# Recognition of a HipA domain-containing protein by a minibinder

The target is a HipA domain-containing protein from Bacteroidales.

Target sequence: MDLPENFKQYIIKFKEPDDSPTTEIEMIYSEMAAAAGINMMPCFLKEIDGRNHFVTERFDHKNGEKIFSQTLAAIMPGADDYMKPCWIADTLRLPQEDKDQIFIRMVFNYVAGISDDHNKNISFIMDKTGAWRLSPAYDVMFTANAWENSSAHIHSMGVMGKRSALTTRDFVNFAEDFVEEPEKKILQVFML

Starting minibinder: DDDDDDDDEEIERLLRRLRRRLRRRGRRARRMLARDPSAFREARDILFSAFERIFSVMALQVRNPDASRAEILAVLRAALA

Modelled complex:
């Protein structure tokens, strides 16, 4: 069956039966990510019978057709450092806009304490011409560990071998030859 | 020199305290939402404010890469006040 032009498909994450506010927290983090300039699909909370469900538009469908996508985990099993998606971006010739997105998503995840930033949360999409792009960000939320654990935050994805206690200099060093004006991009990430 | 080492240790200590405060604010926001989901805007404001406090140290270093350790400490102390 052909779907109408501009047909949109959604993913619904249902509120669990317990009192955990995971859907509300995901909405708050999605709003913060968007405010930081991260490319996010539209999302919102939908209340049904007093429960807030998290709804997001799918990035891997357009007008009913599936867009080929692969996670970083699928392309490079065991990838555990943000240098890996940089290498893939160069290899697949992603535009500079996508490289900038990898950088600001890394900075955001570290500063916002999203330590469960594993390699299944980064995806690449390919159109029918074979051109690759970085997908919009998804699953931009922390686990309970980010707020419940000790003072040491150890991220699933490292930054040139460091997984905690990163400084501005670490981010600027990472950006060498990957993005231009990394200090400016960092400031743009943290505009209110 | 010895002053520089002492300041670096204090910067790290204050950063750990700031991260602990972020975690406390996060737990408060979570409990607020668990008790009353309609408090969404207030919980969001708590989290955004905590995020901005961590940002203050990074923003100083980016805007003024020659910022002294004393200037960094002053911002950290204000963020923890």
């Amino acid at each position: 069956m052909d779907l109408p032009e501009n047909f949109k498909q959604y993913i619904i994450k249902f509120k669990e039966p317990d009192d955990s506010p995971t859907t509300e927290i995901e909405m708050i983090y999605s709003e913060m990510a968007a405010a930081a300039g991260i490319n996010m699909m539209p999302c919102f909370l939908k209340e049904i019978d007093g429960r807030n469900h998290f709804v997001t538009e799918r990035f891997d469908h357009k007008n009913g057709e599936k867009i080929f996508s692969q996670t970083l985990a699928a392309i490079m099993p065991g990838a555990d450092d943000y240098m890996k998606p940089c290498w893939i971006a160069d290899t697949l010739r992603l535009p500079q806009e996508d490289k900038d997105q990898i950088f600001i998503r890394m900075v955001f995840n570290y500063v916002a304490g999203i330590s469960d930033d594993h390699n299944k949360n980064i995806s690449f999409i390919m159109d029918k011409t074979g051109a690759w792009r970085l997908s919009p960000a998804y699953d931009v939320m922390f686990t309970a560990n980010a707020w419940e654990n000790s003072s040491a935050h150890i991220h699933s994805m490292g930054v040139m071998g460091k997984r905690s206690a990163l400084t501005t200099r670490d981010f600027v060093n990472f950006a060498e030859d990957f993005v231009e004006e990394p200090e400016k991009k960092i400031l743009q990430v943290f505009m209110l | 020199d010895d002053d520089d080492d002492d300041d670096d240790e204090e910067i790290e200590r204050l950063l750990r305290r700031l991260r602990r405060r972020l975690r406390r604010r996060g737990r408060r926001a979570r409990r607020m939402l668990a008790r009353d989901p309609s408090a969404f805007r207030e919980a969001r404001d708590i989290l955004f404010s905590a995020f901005e406090r961590i940002f203050s140290v990074m923003a100083l270093q980016v805007r003024n890469p020659d910022a002294s350790r004393a200037e960094i400490l002053a911002v950290l102390r204000a963020a923890l006040a």

All structures and binding effects described here come from computed models of the complex, not from measurements.

## Helix 2 along the target's nonpolar surface

The F40P/F51T mutant is predicted to be a far worse binder than its parent, the starting design. In the binder's helix 2, Phe40 rests against target Glu24, Met27, Ile28, Glu31 and Leu45, while Phe51 meets target Met32 and Ala112. The mutant cannot be placed reliably on the target. Both rings are gone and proline may disturb the helix, so either mutation could be responsible.

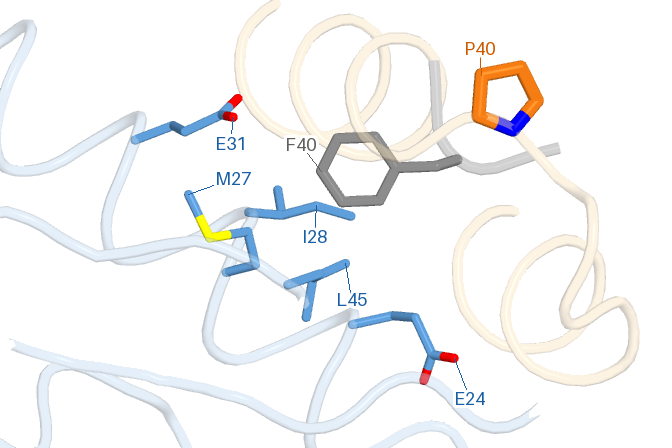
F40P, overlaid on the parent's pose near target Met27, Ile28 and Leu45, with the old side chain gray, the new one orange and target residues blue. Dashes in these pictures mark polar contacts in a single prediction; only those that persist from model to model count as bonds in the text.

With A59E and V62L, the modelled complex seems much more loosely bound. Binder Ala59 only grazes target Leu187, whereas Val62 sits among target Thr168, Glu183, Ile186 and Leu187. No dependable arrangement emerges for the mutant. A carboxylate beside the target's leucine may be unfavorable, or the longer side chain at binder position 62 may not fit.

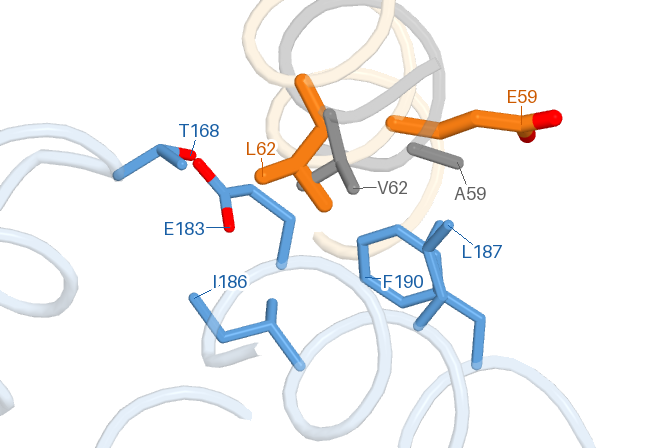
V62L and A59E with target Thr168, Glu183, Ile186, Leu187 and Phe190.

## Helix 1 and the target loops around Pro21 and Trp147

R27E and L33A in the binder are expected to lower affinity sharply. The parent's Arg27 lies against target Trp147 and Glu148 and hydrogen-bonds to the tryptophan's backbone, while its Leu33 covers target Pro21, Glu24 and Ile25. The mutant's position is uncertain. Glutamate cannot donate that hydrogen bond and alanine covers little surface, but the two effects cannot be separated.

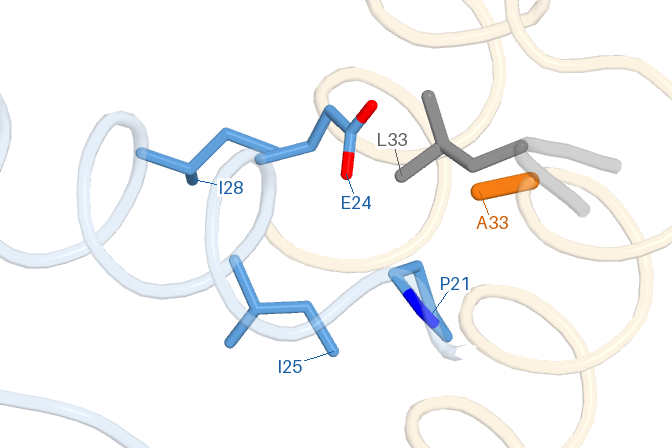
L33A beside target Pro21, Glu24, Ile25 and Ile28.

The G26W/R44L/F48V mutant is computed to bind far worse than the parent. Binder Gly26 lies just within reach of target Trp147, where an added indole may cause crowding. On helix 2, the mutations remove Arg44's salt bridge to target Glu31 and Phe48's ring from target Met32. With no trustworthy model of the new contacts, each remains a possible cause.

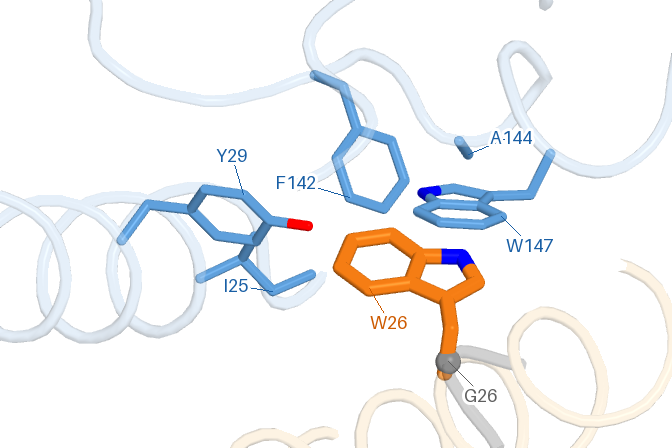
G26W among target Ile25, Tyr29, Phe142, Ala144 and Trp147.

## The two ends of helix 2

With F40H, R44T and R63Y, the predicted complex seems far less tightly bound. Histidine makes binder position 40 more polar, threonine cannot reproduce Arg44's salt bridge to target Glu31, and tyrosine replaces an arginine that leans on target Leu187. The mutant finds no convincing placement, perhaps because positions 40 and 44, which both contact target Ile28, change together.

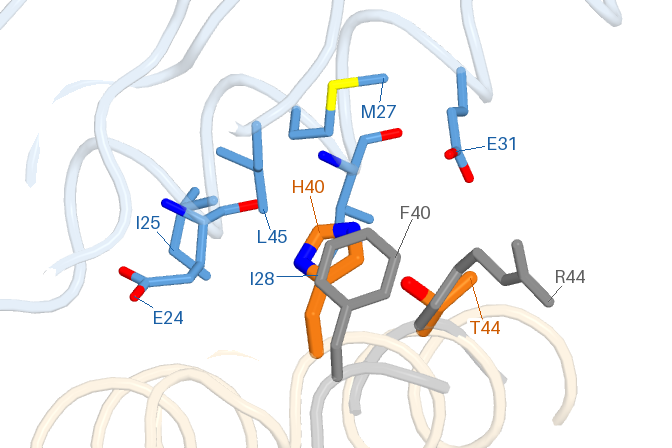
F40H and R44T, overlaid on the parent's pose near target Met27, Ile28, Glu31 and Leu45.

R27H, Q61M and V62R are expected to reduce affinity greatly. They replace the binder side chains that hydrogen-bond to target Trp147 and Thr168, and put a long, charged residue where Val62 meets target Ile186 and Leu187. Crowding there is plausible, although the mutant's contacts are unresolved. The starting design remains the parent.

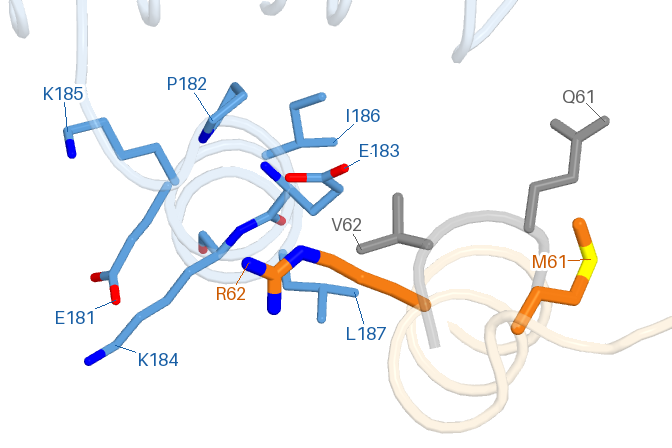
V62R and Q61M, overlaid on the parent's pose beside target Glu181 through Leu187.

## The patch around target Ile28

The A34R/F40I/F48I mutant is predicted to be a better binder than the parent. Binder Ala34 touches target Pro21, whereas Arg34 reaches the backbone of target Asp18 and forms a hydrogen bond. Ile40 keeps contact with target Glu24, Ile28 and Leu45 but gives up Met27 and Glu31, and Ile48 still meets target Met32. Neither binder position appears to require an aromatic ring.

Elsewhere, binder Arg19 gains hydrogen bonds to target His155 and the Tyr110 backbone, Leu22 meets target Ala112, and Leu47 leaves target Ile28. The gain cannot be assigned to any one mutation, and all three pass into the new parent.

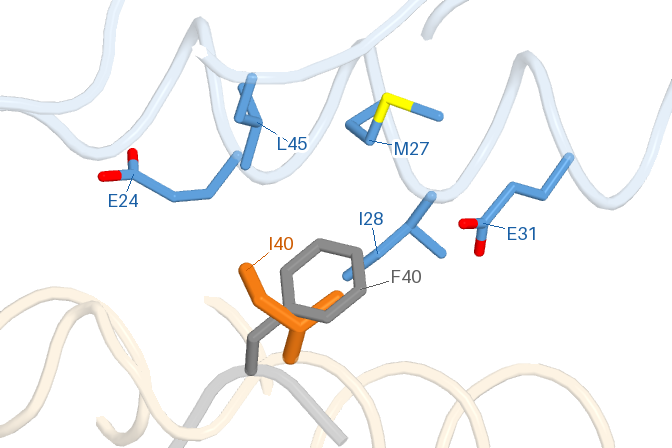
F40I with target Glu24, Met27, Ile28, Glu31 and Leu45.

With L33S and L47V, the modelled complex seems much more loosely held. The parent's Leu33 contacts target Pro21 and Glu24, and its Leu47 contacts target Trp147. Both replacements are shorter and serine is polar, so lost nonpolar contact may explain why the mutant has no well-defined binding position. Neither mutation is kept.

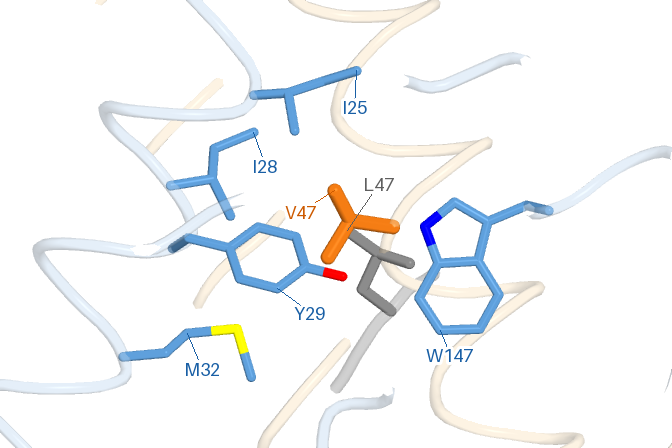
L47V among target Ile25, Ile28, Tyr29, Met32 and Trp147.

I40Y and I48F in the binder are expected to raise affinity. Tyr40 recovers the contacts with target Met27 and Glu31 and adds hydrogen bonds to Glu31 and the Ile28 backbone. Tyrosine plausibly suits this mixed surface by offering both a broad ring and a hydroxyl. Phe48, restored to its starting identity, spans target Ile28, Glu31 and Met32.

Binder Leu33, Leu47 and Glu52 also pick up target Ile25, Ile28 and Leu192, respectively, while the recently gained contacts of binder Arg19 and Leu22 disappear. This mutant becomes the parent, with the credit undivided between its mutations.

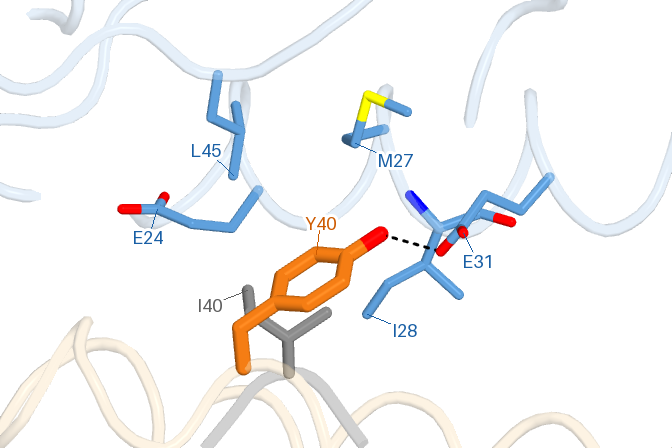
I40Y beside target Glu24, Met27, Ile28, Glu31 and Leu45.

The R44K/M58A mutant is predicted to be a much poorer binder than the parent. Lys44 preserves the salt bridge to target Glu31 and the contact with Ile28. Ala58 still touches target Phe190 but, unlike methionine, misses Val111. That shortening is a reasonable suspect, though binder Leu33 also loses target Ile25, and Phe48 loses target Ile28 and Glu31. A regained hydrogen bond from binder Arg27 to the target Trp147 backbone does not compensate, and the parent stands.

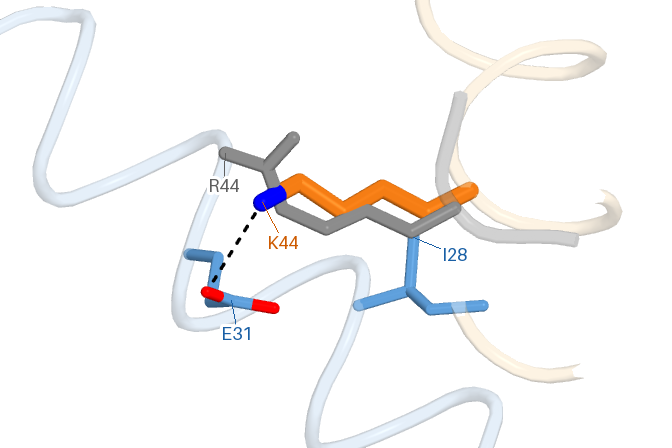
R44K with target Ile28 and Glu31.

With F48Y and Q61R, the computed complex seems far more weakly bound. Binder position 61 only skims target Thr168 before and after. Tyr48 retains target Met32 but loses Ile28 and Glu31, suggesting that its hydroxyl is poorly accommodated. Binder Tyr40 also loses its bond to the target Ile28 backbone and Leu33 leaves target Ile25, although Arg27 again bonds to target Trp147. Both mutations are dropped.

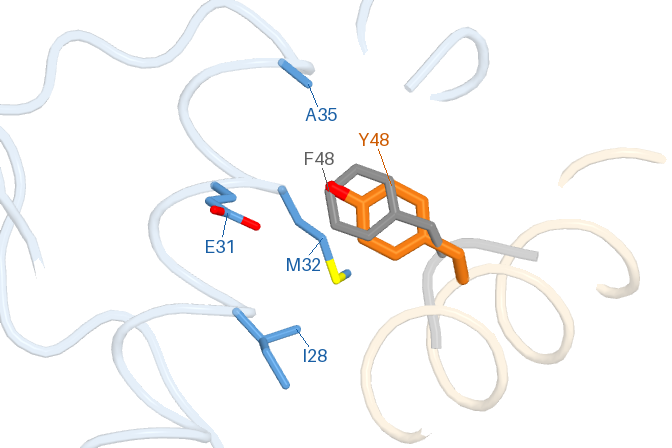
F48Y near target Ile28, Glu31, Met32 and Ala35.

## Helix 1, the connecting loop and the middle of helix 2

L22M and P37S are expected to lower affinity substantially. Binder Leu22 rests on target Trp147, whereas Met22 only brushes target Val111 and Ala112. In the binder's loop, Ser37 keeps proline's faint contacts with target Glu24, Gly50 and Asn52, but not Lys15, and may make the backbone more flexible. Binder Phe48 and Glu52 lose target Ile28 and Leu192, respectively. The Arg27 bond to target Trp147 returns and Met58 reaches target Phe171, but these gains apparently fall short, and the parent is retained.

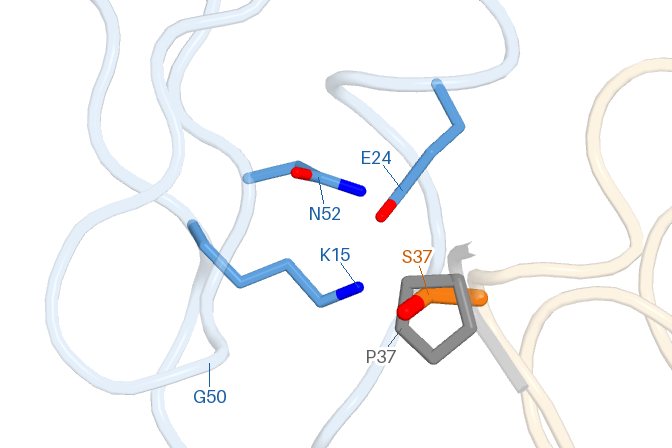
P37S with target Lys15, Glu24, Gly50 and Asn52.

The R30E/L47I mutant is modelled as a better binder than the parent. Binder Arg30 lies against target Pro21 and Ile25. Glu30 keeps the proline contact and both touches and hydrogen-bonds to target Trp147, plausibly because a carboxylate can accept a bond where arginine's side chain cannot. Ile47 retains target Ile28 and Trp147 and adds Met32, suggesting that its branching fits well. Binder Arg27 loses target Glu148. Either mutation may drive the gain, and both are carried forward.

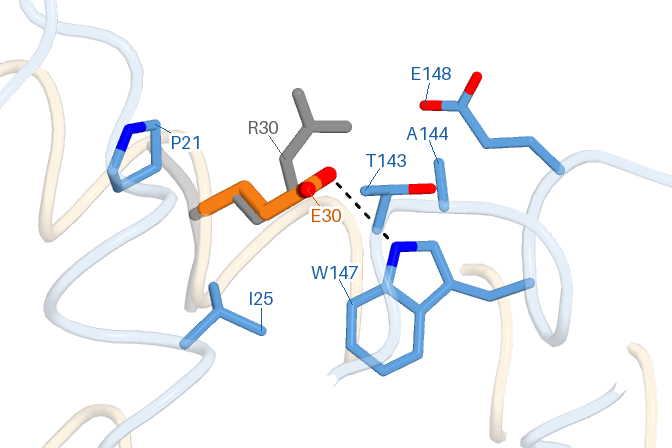
R30E near target Pro21, Ile25, Trp147 and Glu148.

With L33Q and R44Q, the predicted complex seems much more loosely bound. One glutamine puts a polar amide where binder Leu33 covers target Pro21 and Glu24, and the other removes the charge that pairs with target Glu31. Either loss could account for the lack of a reliable docking position, and the parent is unchanged.

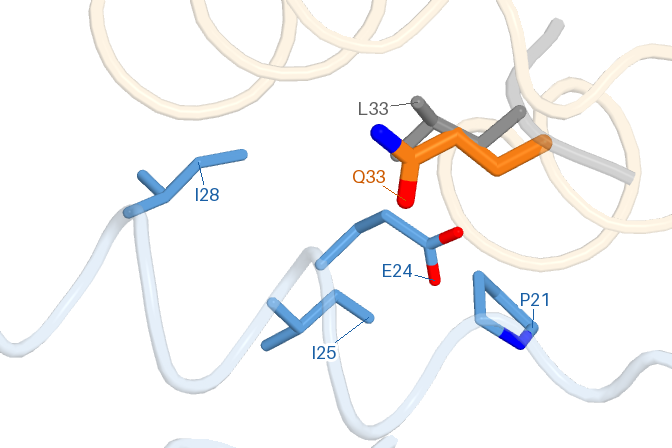
L33Q beside target Pro21, Glu24, Ile25 and Ile28.

A39R and F51H in the binder are expected to leave affinity roughly intact. Loop position 39 makes no lasting target contact with either side chain. His51 keeps phenylalanine's contacts with target Tyr29, Met32 and Ala112 and adds a hydrogen bond to Tyr29, which binder Ile47 now touches too. The cost of burying a more polar ring may offset that bond. The mutations are not adopted.

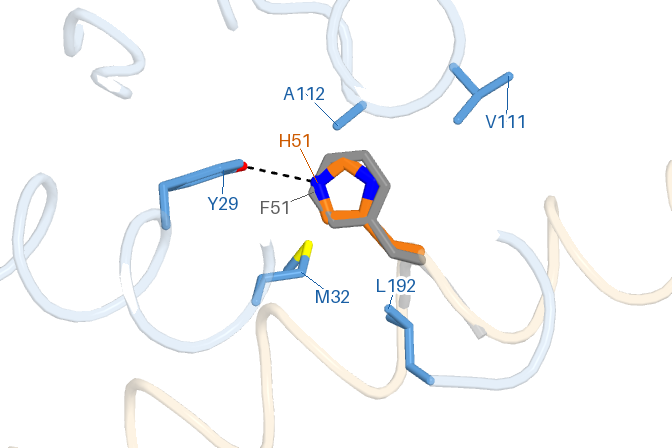
F51H among target Tyr29, Met32, Val111, Ala112 and Leu192.

## The interface as a whole

The best design carries R30E, A34R, F40Y and L47I. It is predicted to bind far better than the starting design, and its interface is modelled with confidence.

Final sequence: DDDDDDDDEEIERLLRRLRRRLRRRGRRAERMLRRDPSAYREARDIIFSAFERIFSVMALQVRNPDASRAEILAVLRAALA

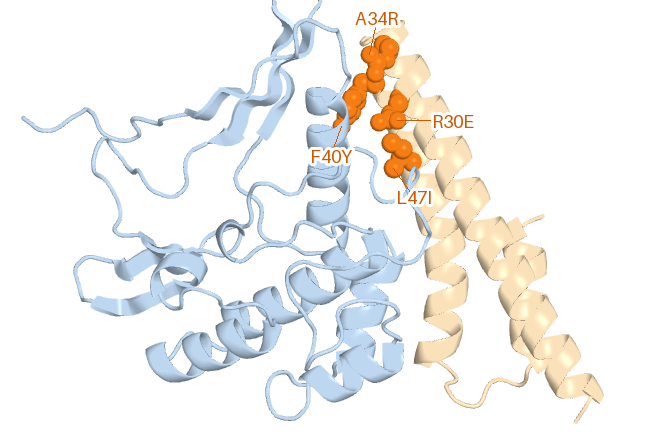
The final complex, with the target pale blue, the binder pale orange and the side chains changed by R30E, A34R, F40Y and L47I as orange spheres.

The predictions favor a largely nonpolar face on helix 2, supported by well-placed polar groups. Around target Ile28 and Met32, they favor a hydrogen-bonding tyrosine at binder position 40, isoleucine at 47 and phenylalanine at 48, with Arg44 paired to target Glu31. A flat ring, phenylalanine or histidine, suits position 51. Farther along, binder Phe55 and Met58 cover target Val111 and Phe190, and compact Val62 sits against target Leu187. On helix 1, the models favor Leu33 over target Pro21 and an acceptor at position 30 for target Trp147. Binder Arg34 is retained, but its bond to target Asp18 is not among the main final contacts.

The predictions disfavor combinations that shrink Leu33 or make it polar, replace Arg44, shorten Met58, enlarge Val62, or put proline or histidine at binder position 40. Because every mutant carries several changes, these cautions apply more firmly to the combinations than to any single residue.